# Shaping a minibinder for a bacterial four helix bundle

The target is a bacterial four helix bundle protein.

Target sequence: MGGEQALQVKTADIALRIIKMVEALPPGPIANVIGHQVLRSGTSIGANYRAAARAKSKADMVNKLKIVEEEADETIYWLDLLVKSELVPENRLKPLMNEVEQVVALTVASIKTIRANQRS

Starting minibinder: QDEEGFFSLEELEERNPAAVAYLAEELGVSEEMLAESVQIIARALDLEDPEEAAEAFASALGIPYVED

Folding the sequences together gives this model.
């Protein structure tokens, strides 16, 4: 029972940290565009992970997990762009990026496992 | 809406703690996060045996499954 909430907690924490990071971005058109993008993708990770955990069918679960993977990968892209555009120092975002990478790794692994072992 | 797993992290670790630790390390995640993913997979595949679910996970990734 305890383990079933770790990823839900992690993805919720990721969302909150992204919200806080975006609120701290300097004003400007580049920060506004990238901030909007990462806010959307970063908060969608947990929402779709929750939907995957509650899926009624294997197909629905896989579909939701694929969305988690896509949103998490997109989030990494936007975080990296904030670093490369020098809007946020790398050492400030590296821990967050690593945690999103963990979500990607588990999500990819889960999808592969389900697909490789579909029986009924 | 969180009473979905067939087994807990403790149950998974009791069956093969070395494998749980190894898989978590290989993926760069905590054992708690790994266990939740294994539980979700187990539910998707209708696997009640935690070790069977963890072995399927490792096999799909090409990661050696460590036996006791």
């Amino acid at each position: 029972m305890g383990g079933e909430q770790a990823l839900q907690v992690k993805t919720a924490d990721i969302a909150l940290r992204i919200i806080k990071m975006v609120e701290a971005l300097p004003p400007g058109p580049i920060a506004n565009v990238i901030g909007h993008q990462v806010l959307r993708s970063g908060t969608s990770i947990g929402a779709n992970y929750r939907a995957a955990a509650r899926a009624k069918s294997k197909a629905d679960m896989v579909n939701k997990l694929k969305i988690v993977e896509e949103e998490a990968d997109e989030t990494i892209y936007w975080l990296d762009l904030l670093v490369k555009s020098e809007l946020v120092p790398e050492n400030r975002l590296k821990p967050l990026m690593n945690e999103v990478e963990q979500v990607v790794a588990l999500t990819v692994a889960s999808i592969k496992t389900i697909r490789a072992n579909q029986r009924s | 809406q969180d009473e979905e797993g067939f087994f807990s992290l403790e149950e998974l670790e009791e069956r093969n703690p070395a494998a749980v630790a190894y898989l978590a390390e290989e993926l760069g995640v905590s054992e708690e996060m790994l266990a939740e993913s294994v539980q979700i997979i187990a539910r998707a595949l209708d696997l009640e045996d935690p070790e069977e679910a963890a072995e399927a996970f490792a096999s799909a990734l090409g990661i050696p499954y460590v036996e006791d």

All structures and effects on binding here are predictions, drawn from a computer model's assessment of the interface rather than from measurement.

## Helix 3 and its neighbours

The first step, E4H+L27M+L45H, sends computed binding far down. Binder Leu45, on helix 3, originally rests against target Ile114 and Asn117, while Leu27 only grazes the target and the binder's Glu4 has no lasting contact. Histidine may be a poor substitute beside Ile114, but the variant cannot be placed reliably, so no single swap can be blamed.

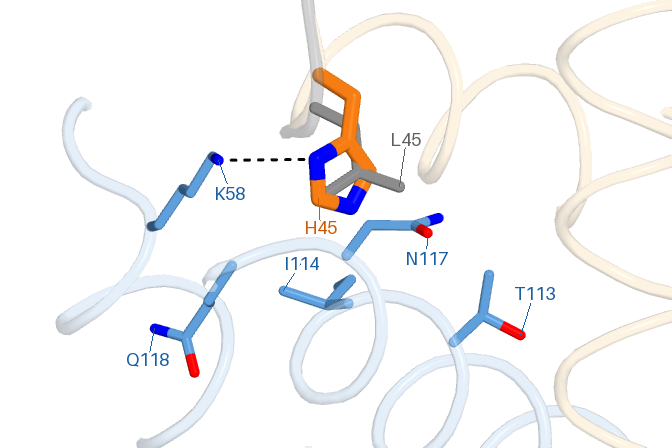
L45H near target Ile114 and Asn117, with the old side chain gray, the new one orange and target residues blue. Here and below, any dashes link polar atoms that lie close in one sampled model; a bond that most other predictions lack is treated as absent in the text.

D2S+L27V+E36V ranks lower than the start. Binder Glu36 hydrogen-bonds to target Tyr49 and to the backbone of Ala6 and Leu7. Valine's side chain cannot make such bonds and only touches Leu7, a plausible cost. Neither Ser2 nor Val27 of the binder holds a steady contact.

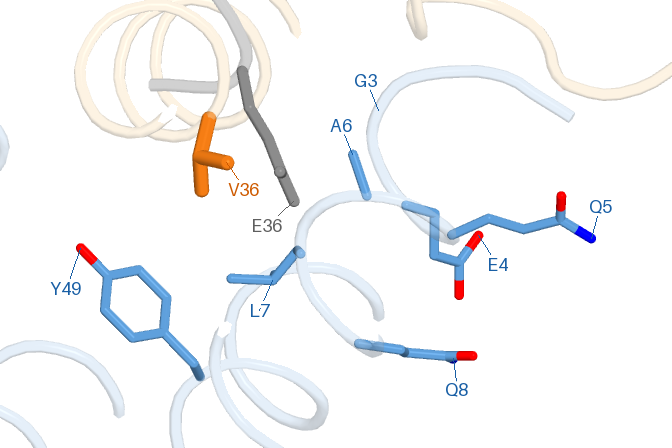
E36V beside target Ala6, Leu7 and Tyr49.

With D2A+L27Y+L61H, computed binding drops steeply, and no dependable binding arrangement emerges. Binder Leu61 had covered target Ala109, with Leu27 just reaching target Ala105 and Leu106. This greasy patch may suit neither a polar histidine nor a bulky tyrosine.

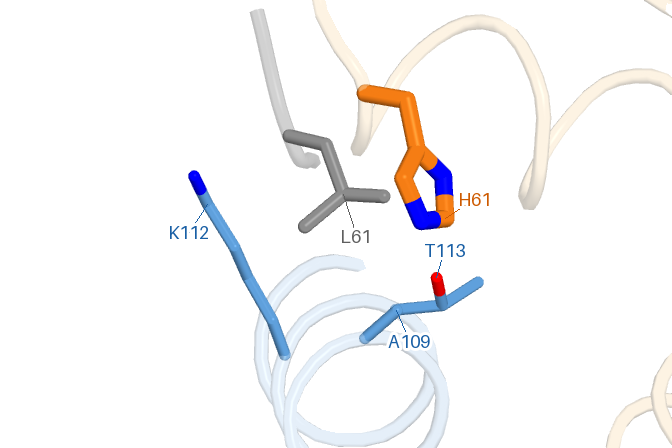
L61H facing target Ala109, Lys112 and Thr113.

Q1K+E36T+F57Y also ranks below the start. Binder Thr36 keeps the bonds to the target backbone but lets go of Tyr49. Binder Tyr57 meets target Ala109 and Thr113 as phenylalanine did, and the new Lys1 has no partner. Losses elsewhere, including binder Gly28's backbone bond to target Gln102, may contribute.

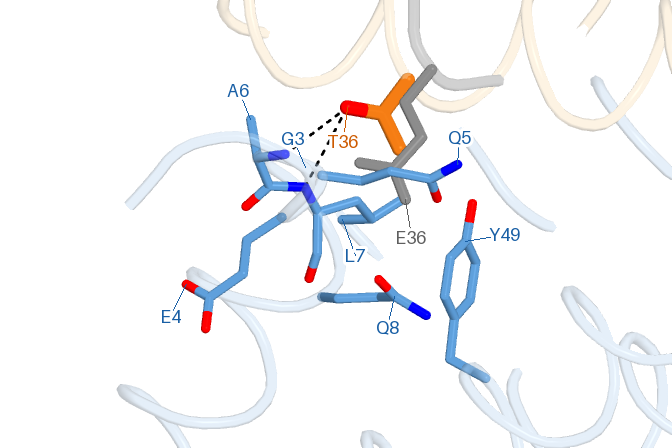
E36T with target Gln5, Ala6, Leu7 and Tyr49.

L27V+E36D+F57L raises computed binding and becomes the running best. Binder Val27 now settles against target Ala105 and Leu106, while Leu57 retains the contacts with target Ala109 and Thr113. Binder Asp36 holds the target's Ala6 and Leu7 backbone using a shorter side chain. The bonds to target Tyr49 and Gln102 disappear here too, so neither seems essential. Snugger hydrophobic packing may help, although Val27 also appeared in a variant that ranked lower.

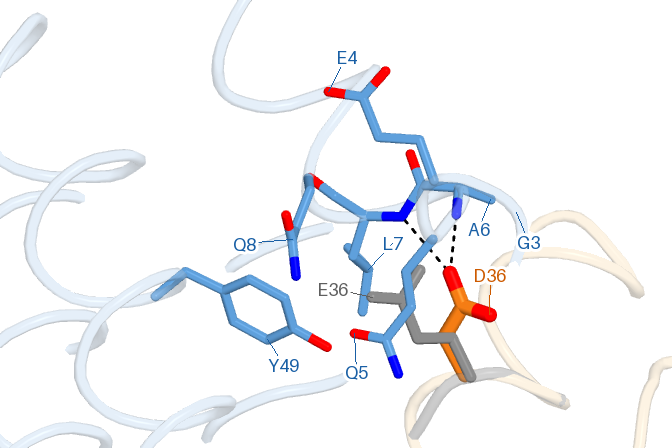
E36D alongside target Gln5, Ala6 and Leu7.

## Along the face of helix 3

On this new base, I41L+L45E+A60I ranks far lower. Before the swaps, binder Ile41 lies against target Ser110 and Thr113, Leu45 against target Ile114, Asn117 and Gln118, and Ala60 against target Lys112 and Thr113. The new complex is too uncertain to read, but a charge beside Ile114 or crowding at binder position 60 could be responsible.

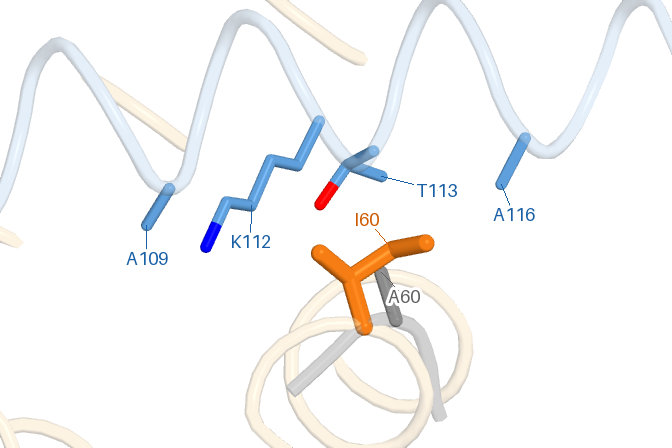
A60I near target Ala109, Lys112 and Thr113.

Computed binding falls sharply with D36N+D46E+S59D. The binder shifts, and its Asn36 leaves the target's Ala6 and Leu7 backbone to lean on Tyr49. Binder Asp46 had a salt bridge to target Lys58, which the longer glutamate fails to keep despite its identical charge. Position 59 stays out of contact, making the other swaps likelier causes.

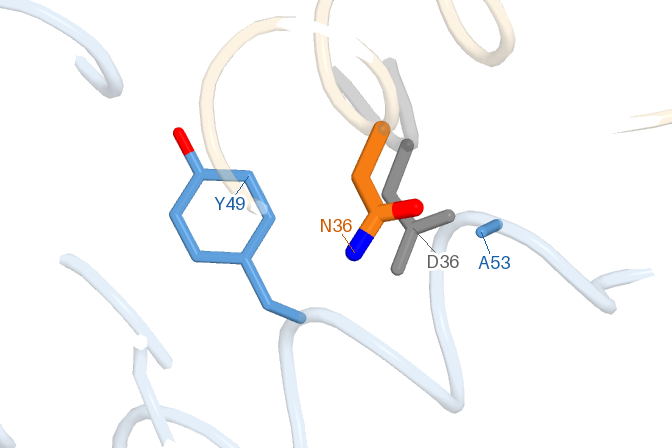
D36N near target Tyr49 and Ala53, with the old binder laid onto the new pose.

M33V+D36S+I40L ranks higher, and all three swaps carry forward. Binder Val33 touches target Ala6 and Lys10, giving up methionine's reach to Gln102 and Leu106. Little Ser36 still bonds to the backbone of target Leu7. Binder Leu40 keeps target Met61 and trades Ala53 for Tyr49 and Leu65, suggesting that leucine's shape suits this hydrophobic patch. Binder Gly28 also regains its bond to target Gln102, and the credit cannot be divided among these changes.

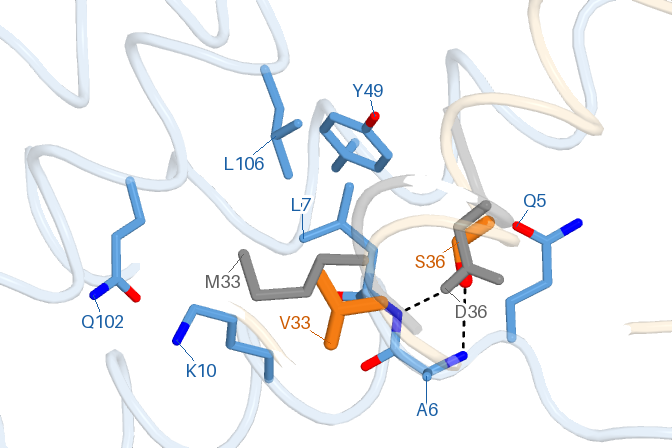
D36S and M33V among target Ala6, Leu7, Lys10 and Leu106.

Next, E4D+G28D+S36E takes computed binding far below the running best and leaves the binder's placement unresolved. Binder Gly28 sits in a loop, bonding through its backbone to target Gln102, and aspartate may resist a bend that glycine allows. Glutamate at position 36 was accommodated in the start, though it might fit the remodelled helix less well.

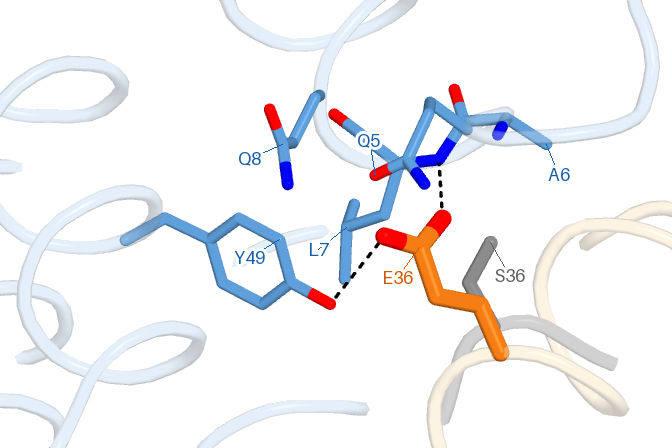
S36E next to target Ala6, Leu7 and Tyr49.

Computed binding goes up with E13K+I41V+L45N, giving a new running best. Binder Val41 keeps target Ser110 and Thr113 and adds Ile114. Binder Asn45 exchanges leucine's contact with Ile114 for hydrogen bonds to target Lys58 and the Thr113 backbone. The pair may be dividing the work, with valine covering the greasy surface while asparagine satisfies nearby polar groups. Lys13, on binder helix 1, makes no lasting contact.

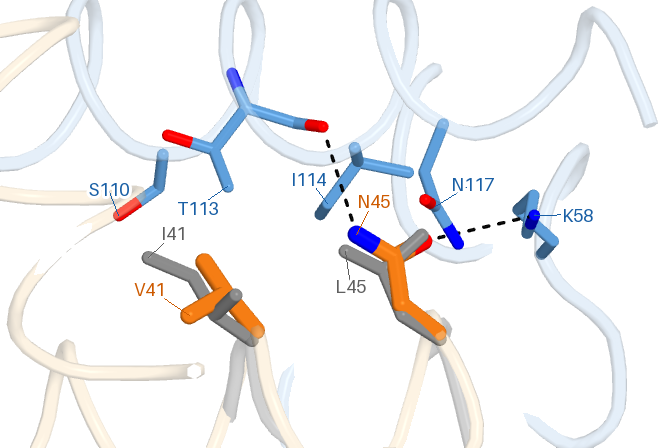
L45N and I41V with target Lys58, Ser110, Thr113 and Ile114.

## The loop at position 29 and the helix beyond it

E4Q+V29N+Q39L ranks much lower, with no trustworthy picture of the complex. In the running best, binder Val29 nestles against target Gln102 and Leu106, and binder Gln39 bonds to the backbone of target Gly3 and Glu4. The swaps put a polar group at a packing site and a hydrocarbon at a hydrogen-bonding site, and either could hurt.

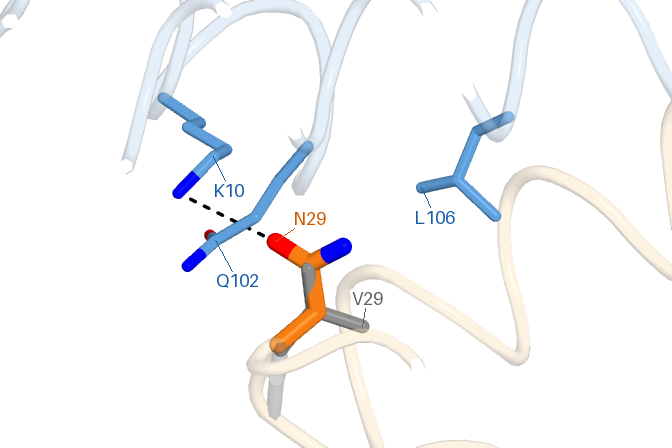
V29N near target Lys10, Gln102 and Leu106.

V27K+V29I+L40F likewise brings a large fall in computed binding. Binder Val27 and Val29 had shared target Leu106, while Leu40 sat against target Met61 and Leu65. All three replacements are larger, and lysine adds a charge beside a hydrophobic surface. Crowding is a reasonable guess, but the variant has no reliable placement to check it against.

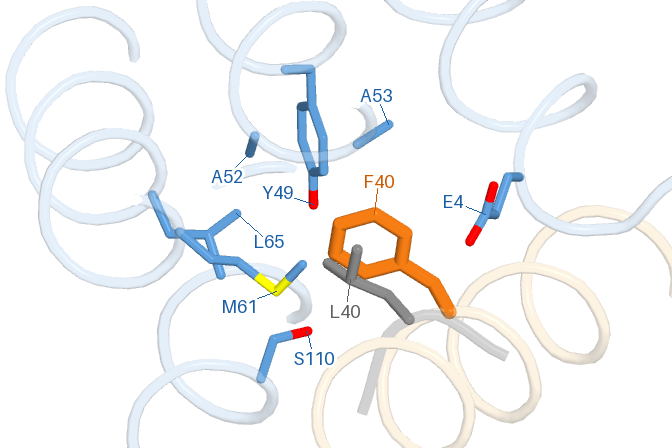
L40F among target Tyr49, Met61 and Leu65.

The pair V41I+N45Y lands far lower in rank. Binder Ile41 loses valine's contact with target Ile114. Binder Tyr45 spreads over target Lys58, Thr113, Ile114 and Asn117 and bonds to the backbone there, but lacks asparagine's hydrogen bond to Lys58. A broader footprint does not guarantee better predicted binding, and the smaller pair may simply fit more precisely.

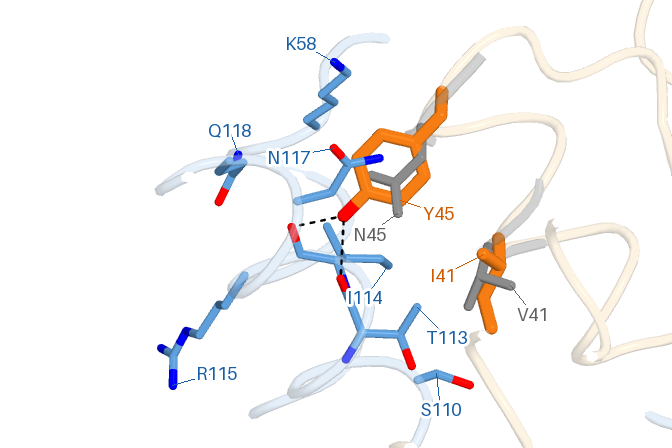
N45Y and V41I beside target Lys58, Thr113, Ile114 and Asn117.

After S36L+S37A+Q39L, computed binding is down by a wide margin. Binder Ser36 and Gln39 had bonded to the target backbone between Gly3 and Leu7, which leucine side chains cannot do. The binder moves: Leu36 ends up on target Tyr49, Ala37 meets target Leu106, and Leu39 loses touch. Removing these polar groups probably frees helix 3 to slide, and binder Val27 and Gly28 lose their contacts as well.

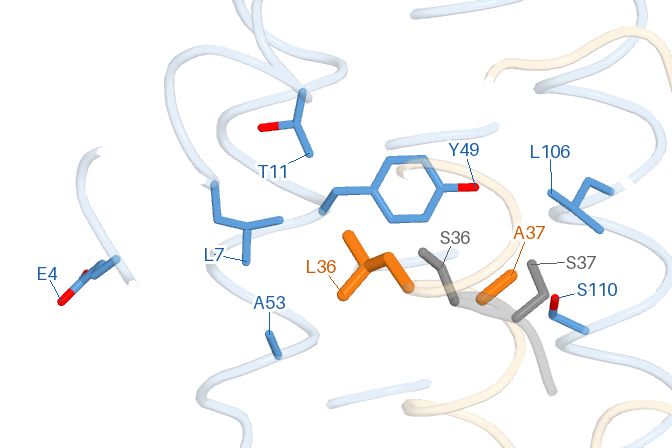
S36L and S37A with target Leu7, Tyr49 and Leu106.

## The binder's N-terminus and its contact helices

D2N+L9V ranks higher and is kept in the running best. Neither binder position, one in the opening loop and one in helix 1, touches the target steadily before or after. The contacts do not explain this gain.

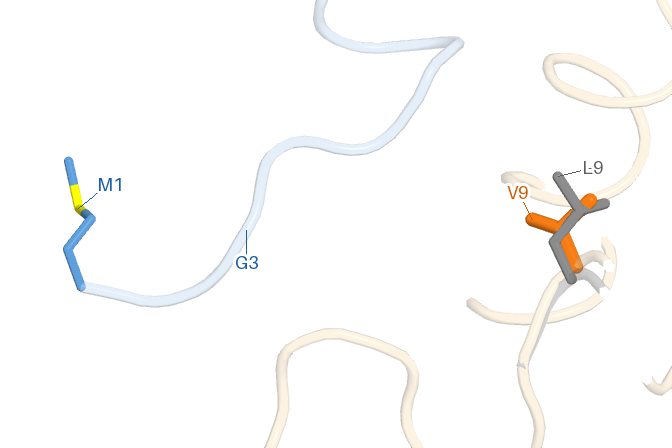
L9V shown with target Met1 and Gly3.

Q39H+V41T+A56Y pushes computed binding far down. Each new side chain finds a partner on the target: His39 bonds to Glu4, Thr41 bonds to Ser110, and Tyr56 lies against Thr113 and Asn117. However, binder position 41 loses target Ile114, and binder positions 45 and 56 lose their bonds to Thr113. The new contacts seem to displace more useful ones.

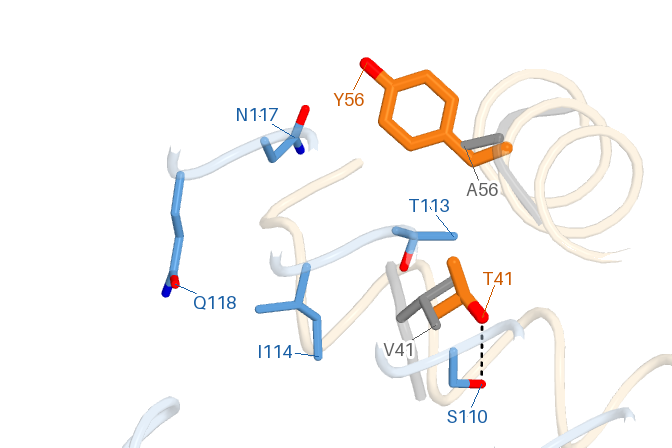
V41T and A56Y near target Ser110, Thr113, Ile114 and Asn117.

S36D+V41I+N45L restores three earlier residues and ranks far below the running best. Binder Asp36 keeps the bonds to the target's Ala6 and Leu7 backbone, which points suspicion toward the other swaps. Binder Ile41 again misses target Ile114, and although Leu45 covers that residue, it cannot hydrogen-bond to target Lys58 or Thr113. This fits the idea that the binder's Val41 and Asn45 work together, though neither is tested alone.

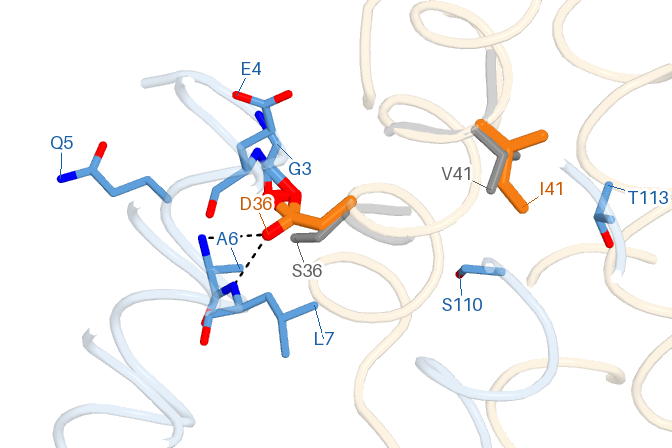
S36D and V41I with target Ala6, Leu7, Ser110 and Thr113.

## The whole interface

The best design overall is the one produced by D2N+L9V. It ranks far higher than the start, has a confidently predicted interface, and carries D2N+L9V+E13K+L27V+M33V+E36S+I40L+I41V+L45N+F57L.

Final sequence: QNEEGFFSVEELKERNPAAVAYLAEEVGVSEEVLASSVQLVARANDLEDPEEAAEALASALGIPYVED

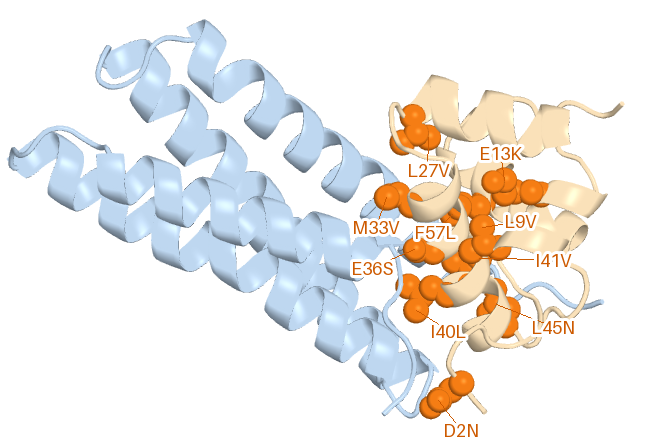
The final complex, with the target pale blue, the binder pale orange and side chains that differ from the start as orange spheres.

The predictions favor a binder whose helix 3 lays modestly sized hydrophobic side chains along the target. Binder Val33 meets target Ala6, Leu7 and Lys10; Leu40 meets target Tyr49, Met61 and Leu65; Val41 meets target Ser110, Thr113 and Ile114; and Ala44 meets target Met61 and Ile114. Alongside, binder Val27 and Val29 cover target Leu106, while Leu57, Ala60 and Leu61 of binder helix 4 gather around target Ala109.

They also favor short polar side chains flanking that central packing: serine at binder position 36 for the backbone of target Ala6 and Leu7, and asparagine at 45 for target Lys58 and the Thr113 backbone. Binder Arg43 adds a bond to the backbone of target Ala53, and the backbone of binder Ala56 bonds to target Thr113.

Because the swaps come in groups, what to avoid is less certain. The predictions lean against purely hydrophobic residues at binder position 36, aromatic rings at 40, 45 or 56, and polar or charged replacements at 27, 29, 41 or 61. Against this target, they tend to prefer compact packing and well-placed hydrogen bonds to added bulk.